# Side-chain edits in a nanobody against UPF0237 protein PAE3582

The site on UPF0237 protein PAE3582 poses a problem of mixed chemistry. Its strands place serines and an aspartate among hydrophobic side chains, while a helix and the C-terminal tail add further nonpolar and charged groups. A binder has to cover the greasy surface without leaving buried polar groups unpaired. All structures and outcomes here are computed predictions, with no affinity measurements behind them.

Target sequence: MELAVVSVLGADRVGIVAGISSVLAKHNVNIVDISQTVVQNIFSMVMIVDISKADVDISQLRRELEEEGKRLGVMVAVYHIDVFKYMQRI

Starting nanobody (VHH): EVQLVESGGGLVQPGRSLTLSCAASGFTSITNSMGWYRQAPGKQRELVAAIIGSRTRYADSVKGRFTISRDNAKNSIYLQMNSLRPEDTALYYCAARDFILNKTYWGQGTQVTVSS

Predicted starting complex, target first:
């Protein structure tokens, strides 16, 4: 299982989850875990996704998710699950 | 202003347990990963446990003895430390990494001393 983290932050609006999830589904990326909240009209979300069967590499997936984020008015960051390694080096 | 405040440290005998708490304030999002680090005298700071979403990771030296948990409603994380050993003696830090802003926040630390 090859995992990635998708983080989303921005003004809350209809369709954020649907838009992000549609890009993931288009590329055969399964959502393993999702957490989301809205505080003072700010939407935030963290997804753990399985990219082991994705039809694009993580770089292309990131570009498409960032483009969808721009369309939705939110910031998107995508990291390989090695994010725990970044926690070690900070 | 983001602030992380640790509590729960102390002096305990080997084999005993402690629970550390870290209260976060000033965050408006859940896009951060959070974790516990420790630094013993003369050593580099090392990751003890981290949590992102529902996923956790532990240092090999603490796996099976320590458990990290997160309470999003209280903006808090916890570290349950069981079967403490003298080598667990260290200053324990709470940390948060915001991957959108690419920024790391640190608490001031809470001392854990395991000694007879």
């Amino acid at each position: 299982m090859e995992l990635a983290v998708v983080s989303v932050l921005g003004a809350d609006r209809v369709g954020i989850v649907a838009g992000i999830s549609s890009v993931l589904a288009k590329h055969n990326v399964n959502i393993v875990d999702i957490s989301q909240t809205v505080v003072q009209n700010i939407f935030s979300m963290v997804m753990i996704v399985d990219i082991s069967k994705a039809d694009v590499d993580i770089s292309q997936l990131r570009r498409e998710l960032e483009e969808e984020g721009k369309r939705l008015g939110v910031m998107v960051a995508v990291y390989h699950i090695d994010v725990f390694k970044y926690m070690q080096r900070i | 202003e983001v602030q992380l405040v640790e509590s729960g440290g102390g002096l305990v005998q080997p084999g005993r347990s402690l629970t550390l708490s870290c209260a976060a304030s000033g965050f408006t999002s859940i896009t951060n990963s959070m974790g516990w680090y420790r630094q013993a005298p003369g050593k580099q700071r090392e990751l003890v446990a981290a949590i992102i979403g529902s996923r956790t990771r532990y240092a090999d030296s603490v796996k099976g003895r320590f458990t990290i948990s997160r309470d999003n409603a209280k903006n808090s994380i916890y570290l349950q430390m069981n079967s403490l050993r003298p080598e667990d003696t260290a200053l324990y830090y709470c940390a948060a990494r915001d991957f959108i802003l690419n920024k790391t926040y640190w608490g001031q630390g809470t001392q854990v001393t395991v000694s007879s």

Numbering is sequential along each chain, not by an antibody scheme, and edits are always to the binder. In the starting model, CDR1 lies against the target's strands, CDR2 reaches target Asp33, Ile48 and Phe84, and CDR3 spans from target Leu9 to Met87. Framework residues cover the tail.

## Candidate 1: Arg97Phe

Arg97Phe in CDR3 makes no clear predicted difference against the starting design, which is retained. Arginine rests on target Met87, and phenylalanine keeps that contact while adding target Tyr79. Contacts shift both ways elsewhere: binder Phe99 gains target Ser7 and Phe84, while binder Ile30 and Ile52 lose some strand packing. These changes may cancel.

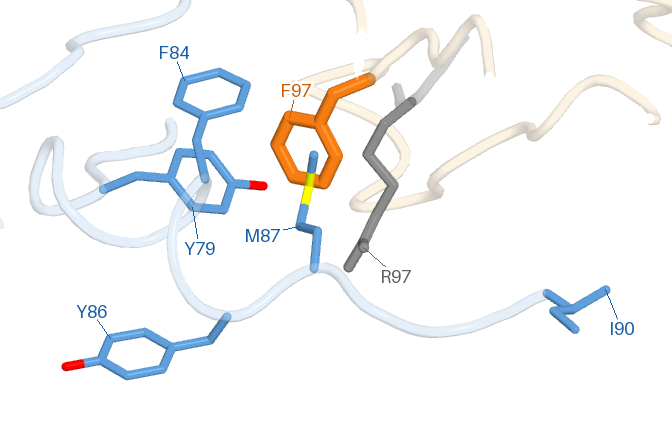
Arg97Phe, with the old side chain in gray, the new one in orange, and target residues including Tyr79, Phe84 and Met87 in blue. Here and below, any dashes link polar atoms that lie close in one sampled model; some don't hold up in repeat predictions, and the text doesn't count them.

## Candidate 2: Thr104Phe

The calculation is indifferent to Thr104Phe, so the start remains the best design so far. This CDR3 position trades contact with target Ile90 for target Met87. The larger side chain seems only to exchange one hydrophobic partner on the tail for another.

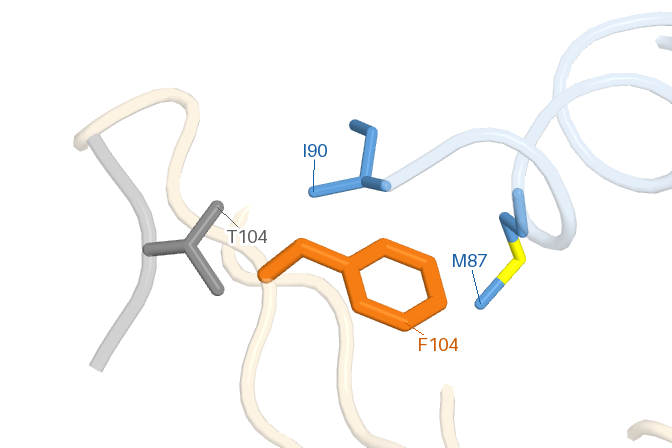
Thr104Phe beside target Met87 and Ile90.

## Candidate 3: Ile30His

Ile30His in CDR1 has a neutral predicted effect and is not kept. Isoleucine lies across target Ser35, Gln36, Thr37 and Ser44, whereas histidine meets target Leu9. A new backbone hydrogen bond between binder Ser29 and target Ser44 may help offset the lost packing.

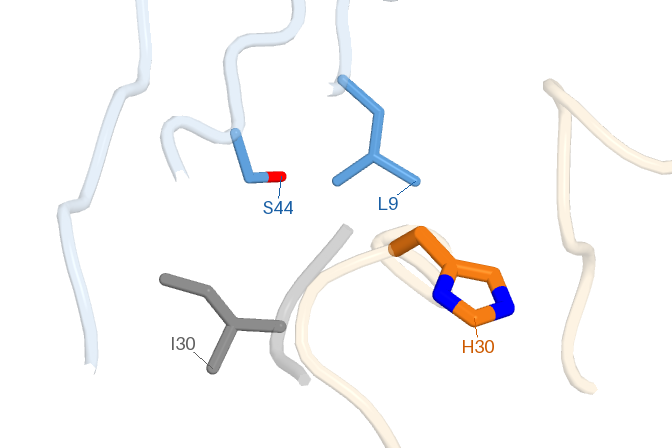
Ile30His near target Leu9 and Ser44, with the old binder overlaid on the new pose.

## Candidate 4: Arg55Phe

Arg55Phe is favored by the calculation and gives the best design so far. Arginine at this CDR2 position touches target Ile48, and phenylalanine reaches target Leu3 as well. An uncharged ring plausibly suits this aliphatic patch better than a guanidinium group does. Binder Thr31 also gains a hydrogen bond to target Ser44, which may contribute.

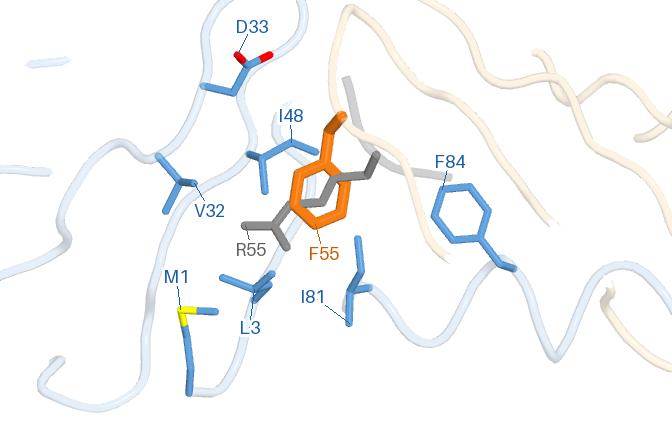
Arg55Phe among target Leu3, Val32, Asp33 and Ile48.

## Candidate 5: Arg97Val

For Arg97Val, made on the Phe55 design, the predicted effect is negative, and arginine stays. In this background arginine contacts target Val83 and Met87, but valine reaches only Met87, probably because it is too short. The hydrogen bond from binder Thr31 to target Ser44 also disappears.

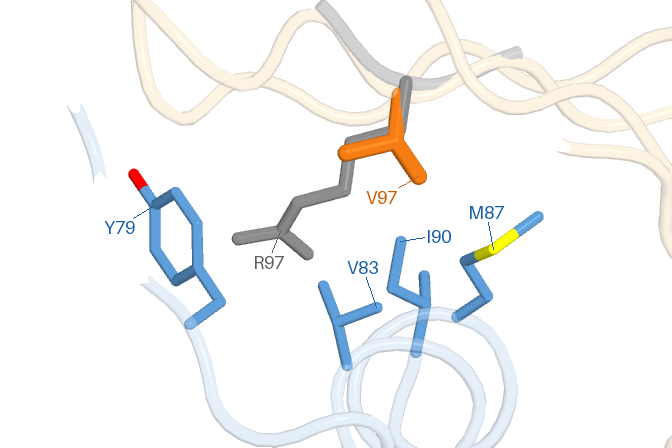
Arg97Val with target Tyr79, Val83, Met87 and Ile90.

## Candidate 6: Phe55Arg and Ala95Tyr

Together, Phe55Arg and Ala95Tyr are disfavored, and neither is carried forward. Restoring arginine gives up target Leu3, while tyrosine in CDR3 settles against target Met87, which alanine only grazes. The result agrees with the earlier preference for Phe55, but the tyrosine's own effect cannot be separated.

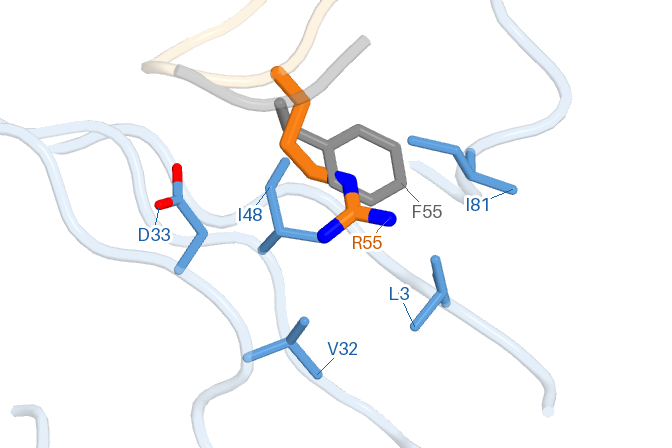
Phe55Arg near target Leu3, Asp33 and Ile48.

## Candidate 7: Thr31Met

The calculation disfavors Thr31Met, and the edit is dropped. Threonine in CDR1 hydrogen-bonds to target Ser44 and sits against target Gln36 and Met45. Methionine finds no lasting partner, which suggests that a flexible nonpolar chain cannot stand in for the hydroxyl here.

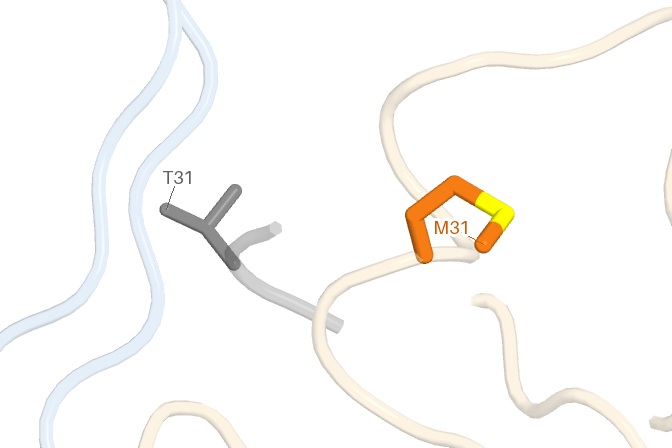
Thr31Met, with the old binder overlaid on the new pose and no target residue near enough to draw.

## Candidate 8: Arg57Ile and Arg97Phe

Pairing Arg57Ile with Arg97Phe has a positive predicted effect, and both join Phe55 in the best design so far. Binder Arg57 in CDR2 touches target Ile81 and forms a salt bridge with target Asp82, but lies near the positive charge of target Lys85. Isoleucine removes both attraction and repulsion, and only brushes target Phe84.

At binder position 97, the ring keeps target Met87 and exchanges target Val83 for the aromatic Tyr79 and Phe84. Arg97Phe alone is neutral in the starting background and Arg57Ile is never tested alone, so neither can take sole credit.

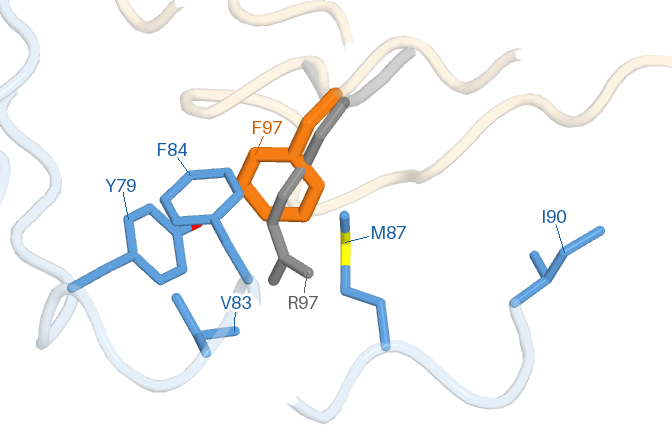
Arg97Phe among target Tyr79, Val83, Phe84 and Met87.

## Candidate 9: Thr104Met

Thr104Met leaves the prediction essentially unchanged, so threonine stays. Both side chains lean on target Met87. As with phenylalanine at this position, extra hydrophobic bulk brings no evident benefit.

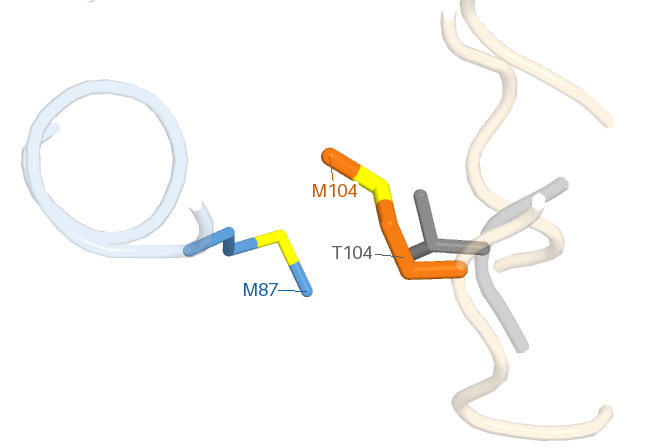
Thr104Met beside target Met87.

## Candidate 10: Thr31His

The calculation favors Thr31His, which enters the best design so far. In the design carrying Ile57 and Phe97, threonine only skims target Ser44 and Val46. Histidine hydrogen-bonds to target Ser7 and Ser44 and lies against target Ser7, Val8 and Leu9. Imidazole appears to match this mixed surface, offering nitrogens to the hydroxyls and a flat face for packing.

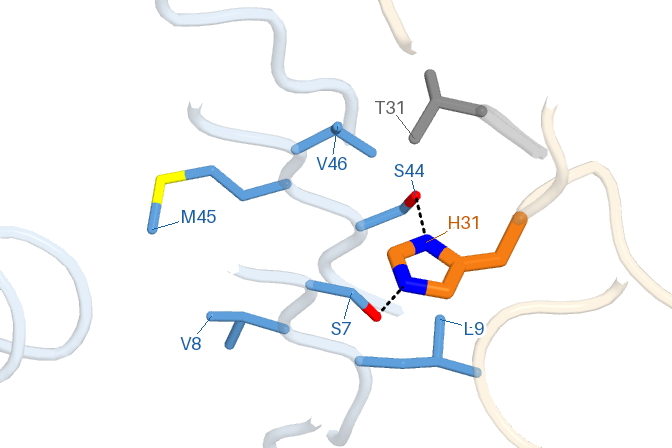
Thr31His near target Ser7, Val8, Leu9 and Ser44, with the old binder overlaid on the new pose.

## Candidate 11: Phe97Ile

Phe97Ile has a strongly negative predicted effect, and phenylalanine is retained. Isoleucine holds target Phe84 and Met87 but loses target Tyr79, although binder Asn102 gains a hydrogen bond there. Binder His31 also loses target Ser7 and Val8. As with valine, a β-branched side chain may lack the necessary reach, and the disturbance seems to spread to CDR1.

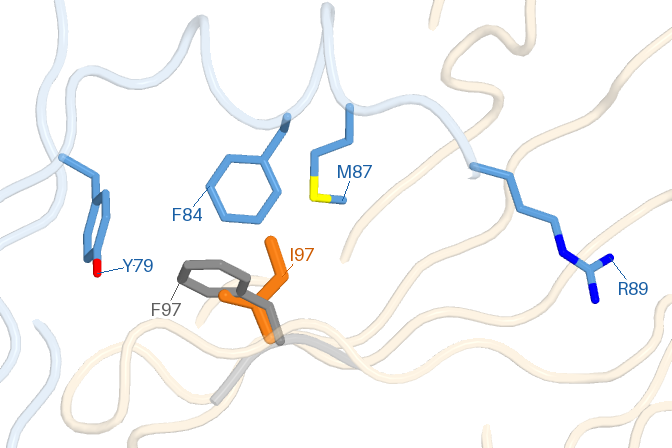
Phe97Ile with target Tyr79, Phe84, Met87 and Arg89.

## Candidate 12: His31Phe and Ser54Thr

The combination of His31Phe and Ser54Thr is disfavored and set aside. Phenylalanine cannot reproduce histidine's hydrogen bonds to the target serines and makes no stable contact. In CDR2, threonine preserves the hydrogen bond to target Asp33 but loses the backbone bond with target Ser35. Either edit could be responsible.

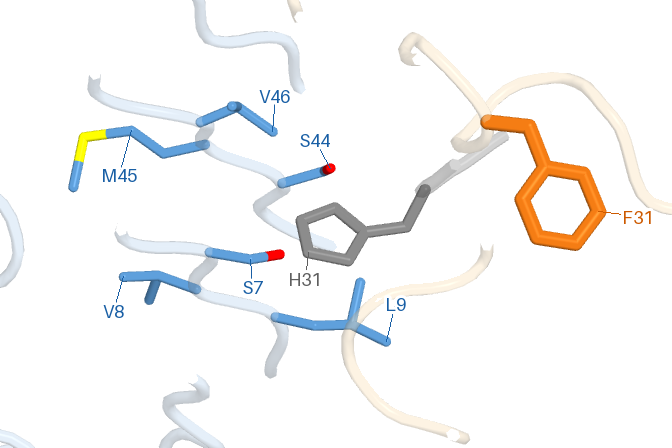
His31Phe with target Ser7, Val8, Leu9 and Ser44.

## Candidate 13: Ile57Leu and Ile100Leu

With Ile57Leu and Ile100Leu, the prediction stays about level, and both isoleucines remain. Binder position 57 goes from glancing contacts to packing against target Ile81 and Lys85. In CDR3, position 100 keeps target Met75 but loses target Leu9. These conservative edits may each be neutral, or may offset one another.

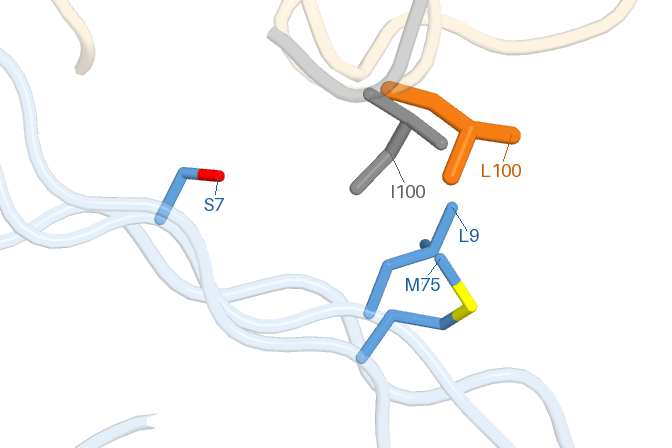
Ile100Leu near target Ser7, Leu9 and Met75.

## Candidate 14: His31Ile

The predicted effect of His31Ile is negative, so histidine stays. Isoleucine has no polar group for target Ser7 or Ser44 and holds no persistent contact. Binder Asn32 picks up a hydrogen bond to target Ser44, apparently too little to compensate, and binder Phe97 loses target Tyr79.

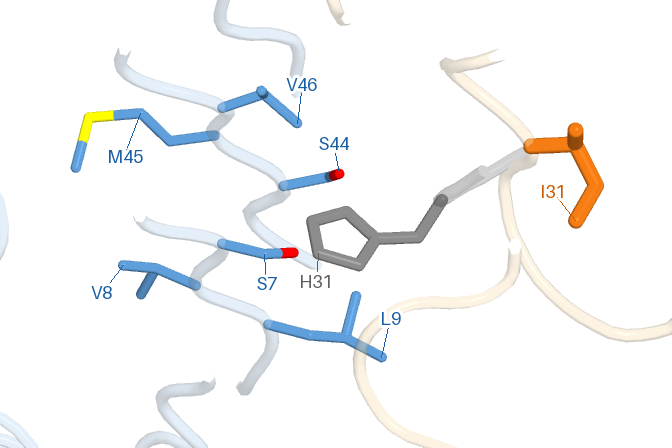
His31Ile with target Ser7, Leu9, Ser44 and Val46.

## Candidate 15: Phe99Leu

Phe99Leu in CDR3 is neither favored nor disfavored, and is not adopted. Leucine gives up target Val5 and Ser7 but still meets target Val46, Tyr79 and Phe84, and the backbone hydrogen bond to that tyrosine survives. These shared contacts may matter more than aromaticity.

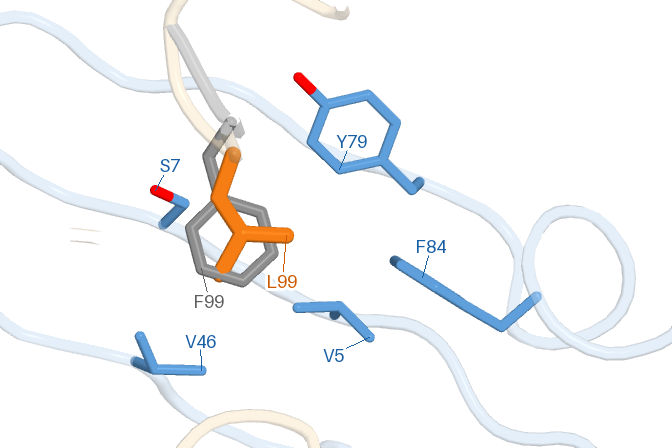
Phe99Leu among target Val5, Ser7, Val46, Tyr79 and Phe84.

## Candidate 16: His31Leu

His31Leu is disfavored by the calculation and is not kept. Histidine's hydrogen bonds and its packing along target Ser7 to Leu9 vanish, with no consistent leucine contact in their place. Binder Phe97 again loses target Tyr79. Hydrophobicity alone seems a poor match for the target's serines.

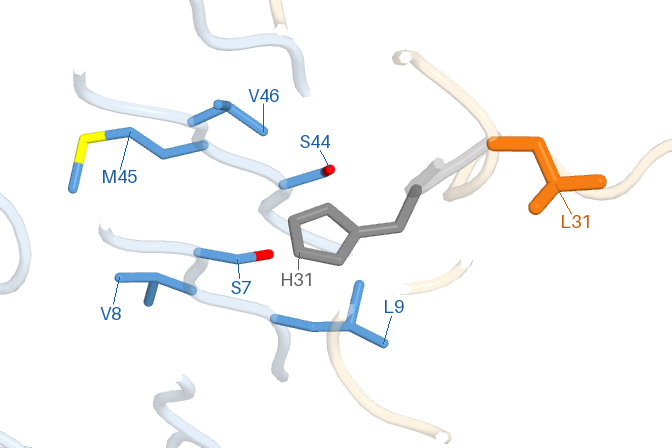
His31Leu with target Ser7, Val8, Leu9 and Ser44.

## The resulting design: Thr31His, Arg55Phe, Arg57Ile and Arg97Phe

Candidate 10 is the best design overall. The calculation strongly favors it over the start and predicts its interface with confidence.

Final sequence: EVQLVESGGGLVQPGRSLTLSCAASGFTSIHNSMGWYRQAPGKQRELVAAIIGSFTIYADSVKGRFTISRDNAKNSIYLQMNSLRPEDTALYYCAAFDFILNKTYWGQGTQVTVSS

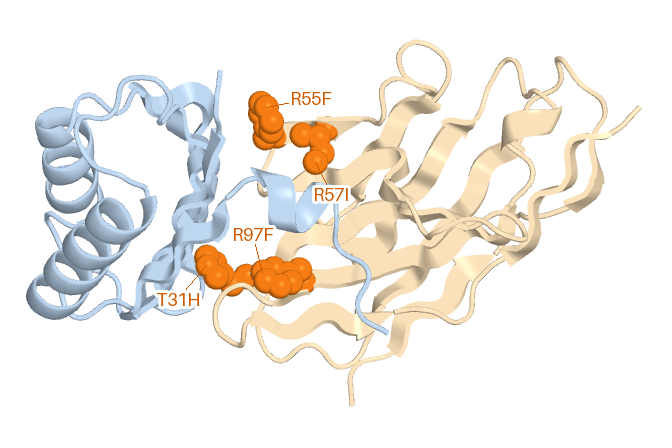
The whole final complex, with the target in pale blue, the binder in pale orange, and the side chains from Thr31His, Arg55Phe, Arg57Ile and Arg97Phe as orange spheres.

## What this target wants from a binder

The predictions favor histidine at binder position 31, where it can hydrogen-bond to target Ser7 and Ser44. They favor phenylalanine over arginine at 55, against target Leu3 and Ile48. At 97 they favor a side chain with reach, particularly phenylalanine against target Tyr79, Phe84 and Met87 when paired with an uncharged aliphatic residue at binder position 57.

In the model, binder Ser54 supplies hydrogen bonds to target Asp33 and Ser35, and framework Tyr37 and Trp106 cover target Met87, though none is tested alone. Binder positions 99 and 100 provide hydrophobic packing, with leucine tolerated at 99. The edits tried at 30 and 104 offer no predicted gain.

The predictions argue against nonpolar replacements at binder position 31, a return to arginine at 55, and the β-branched valine or isoleucine at 97.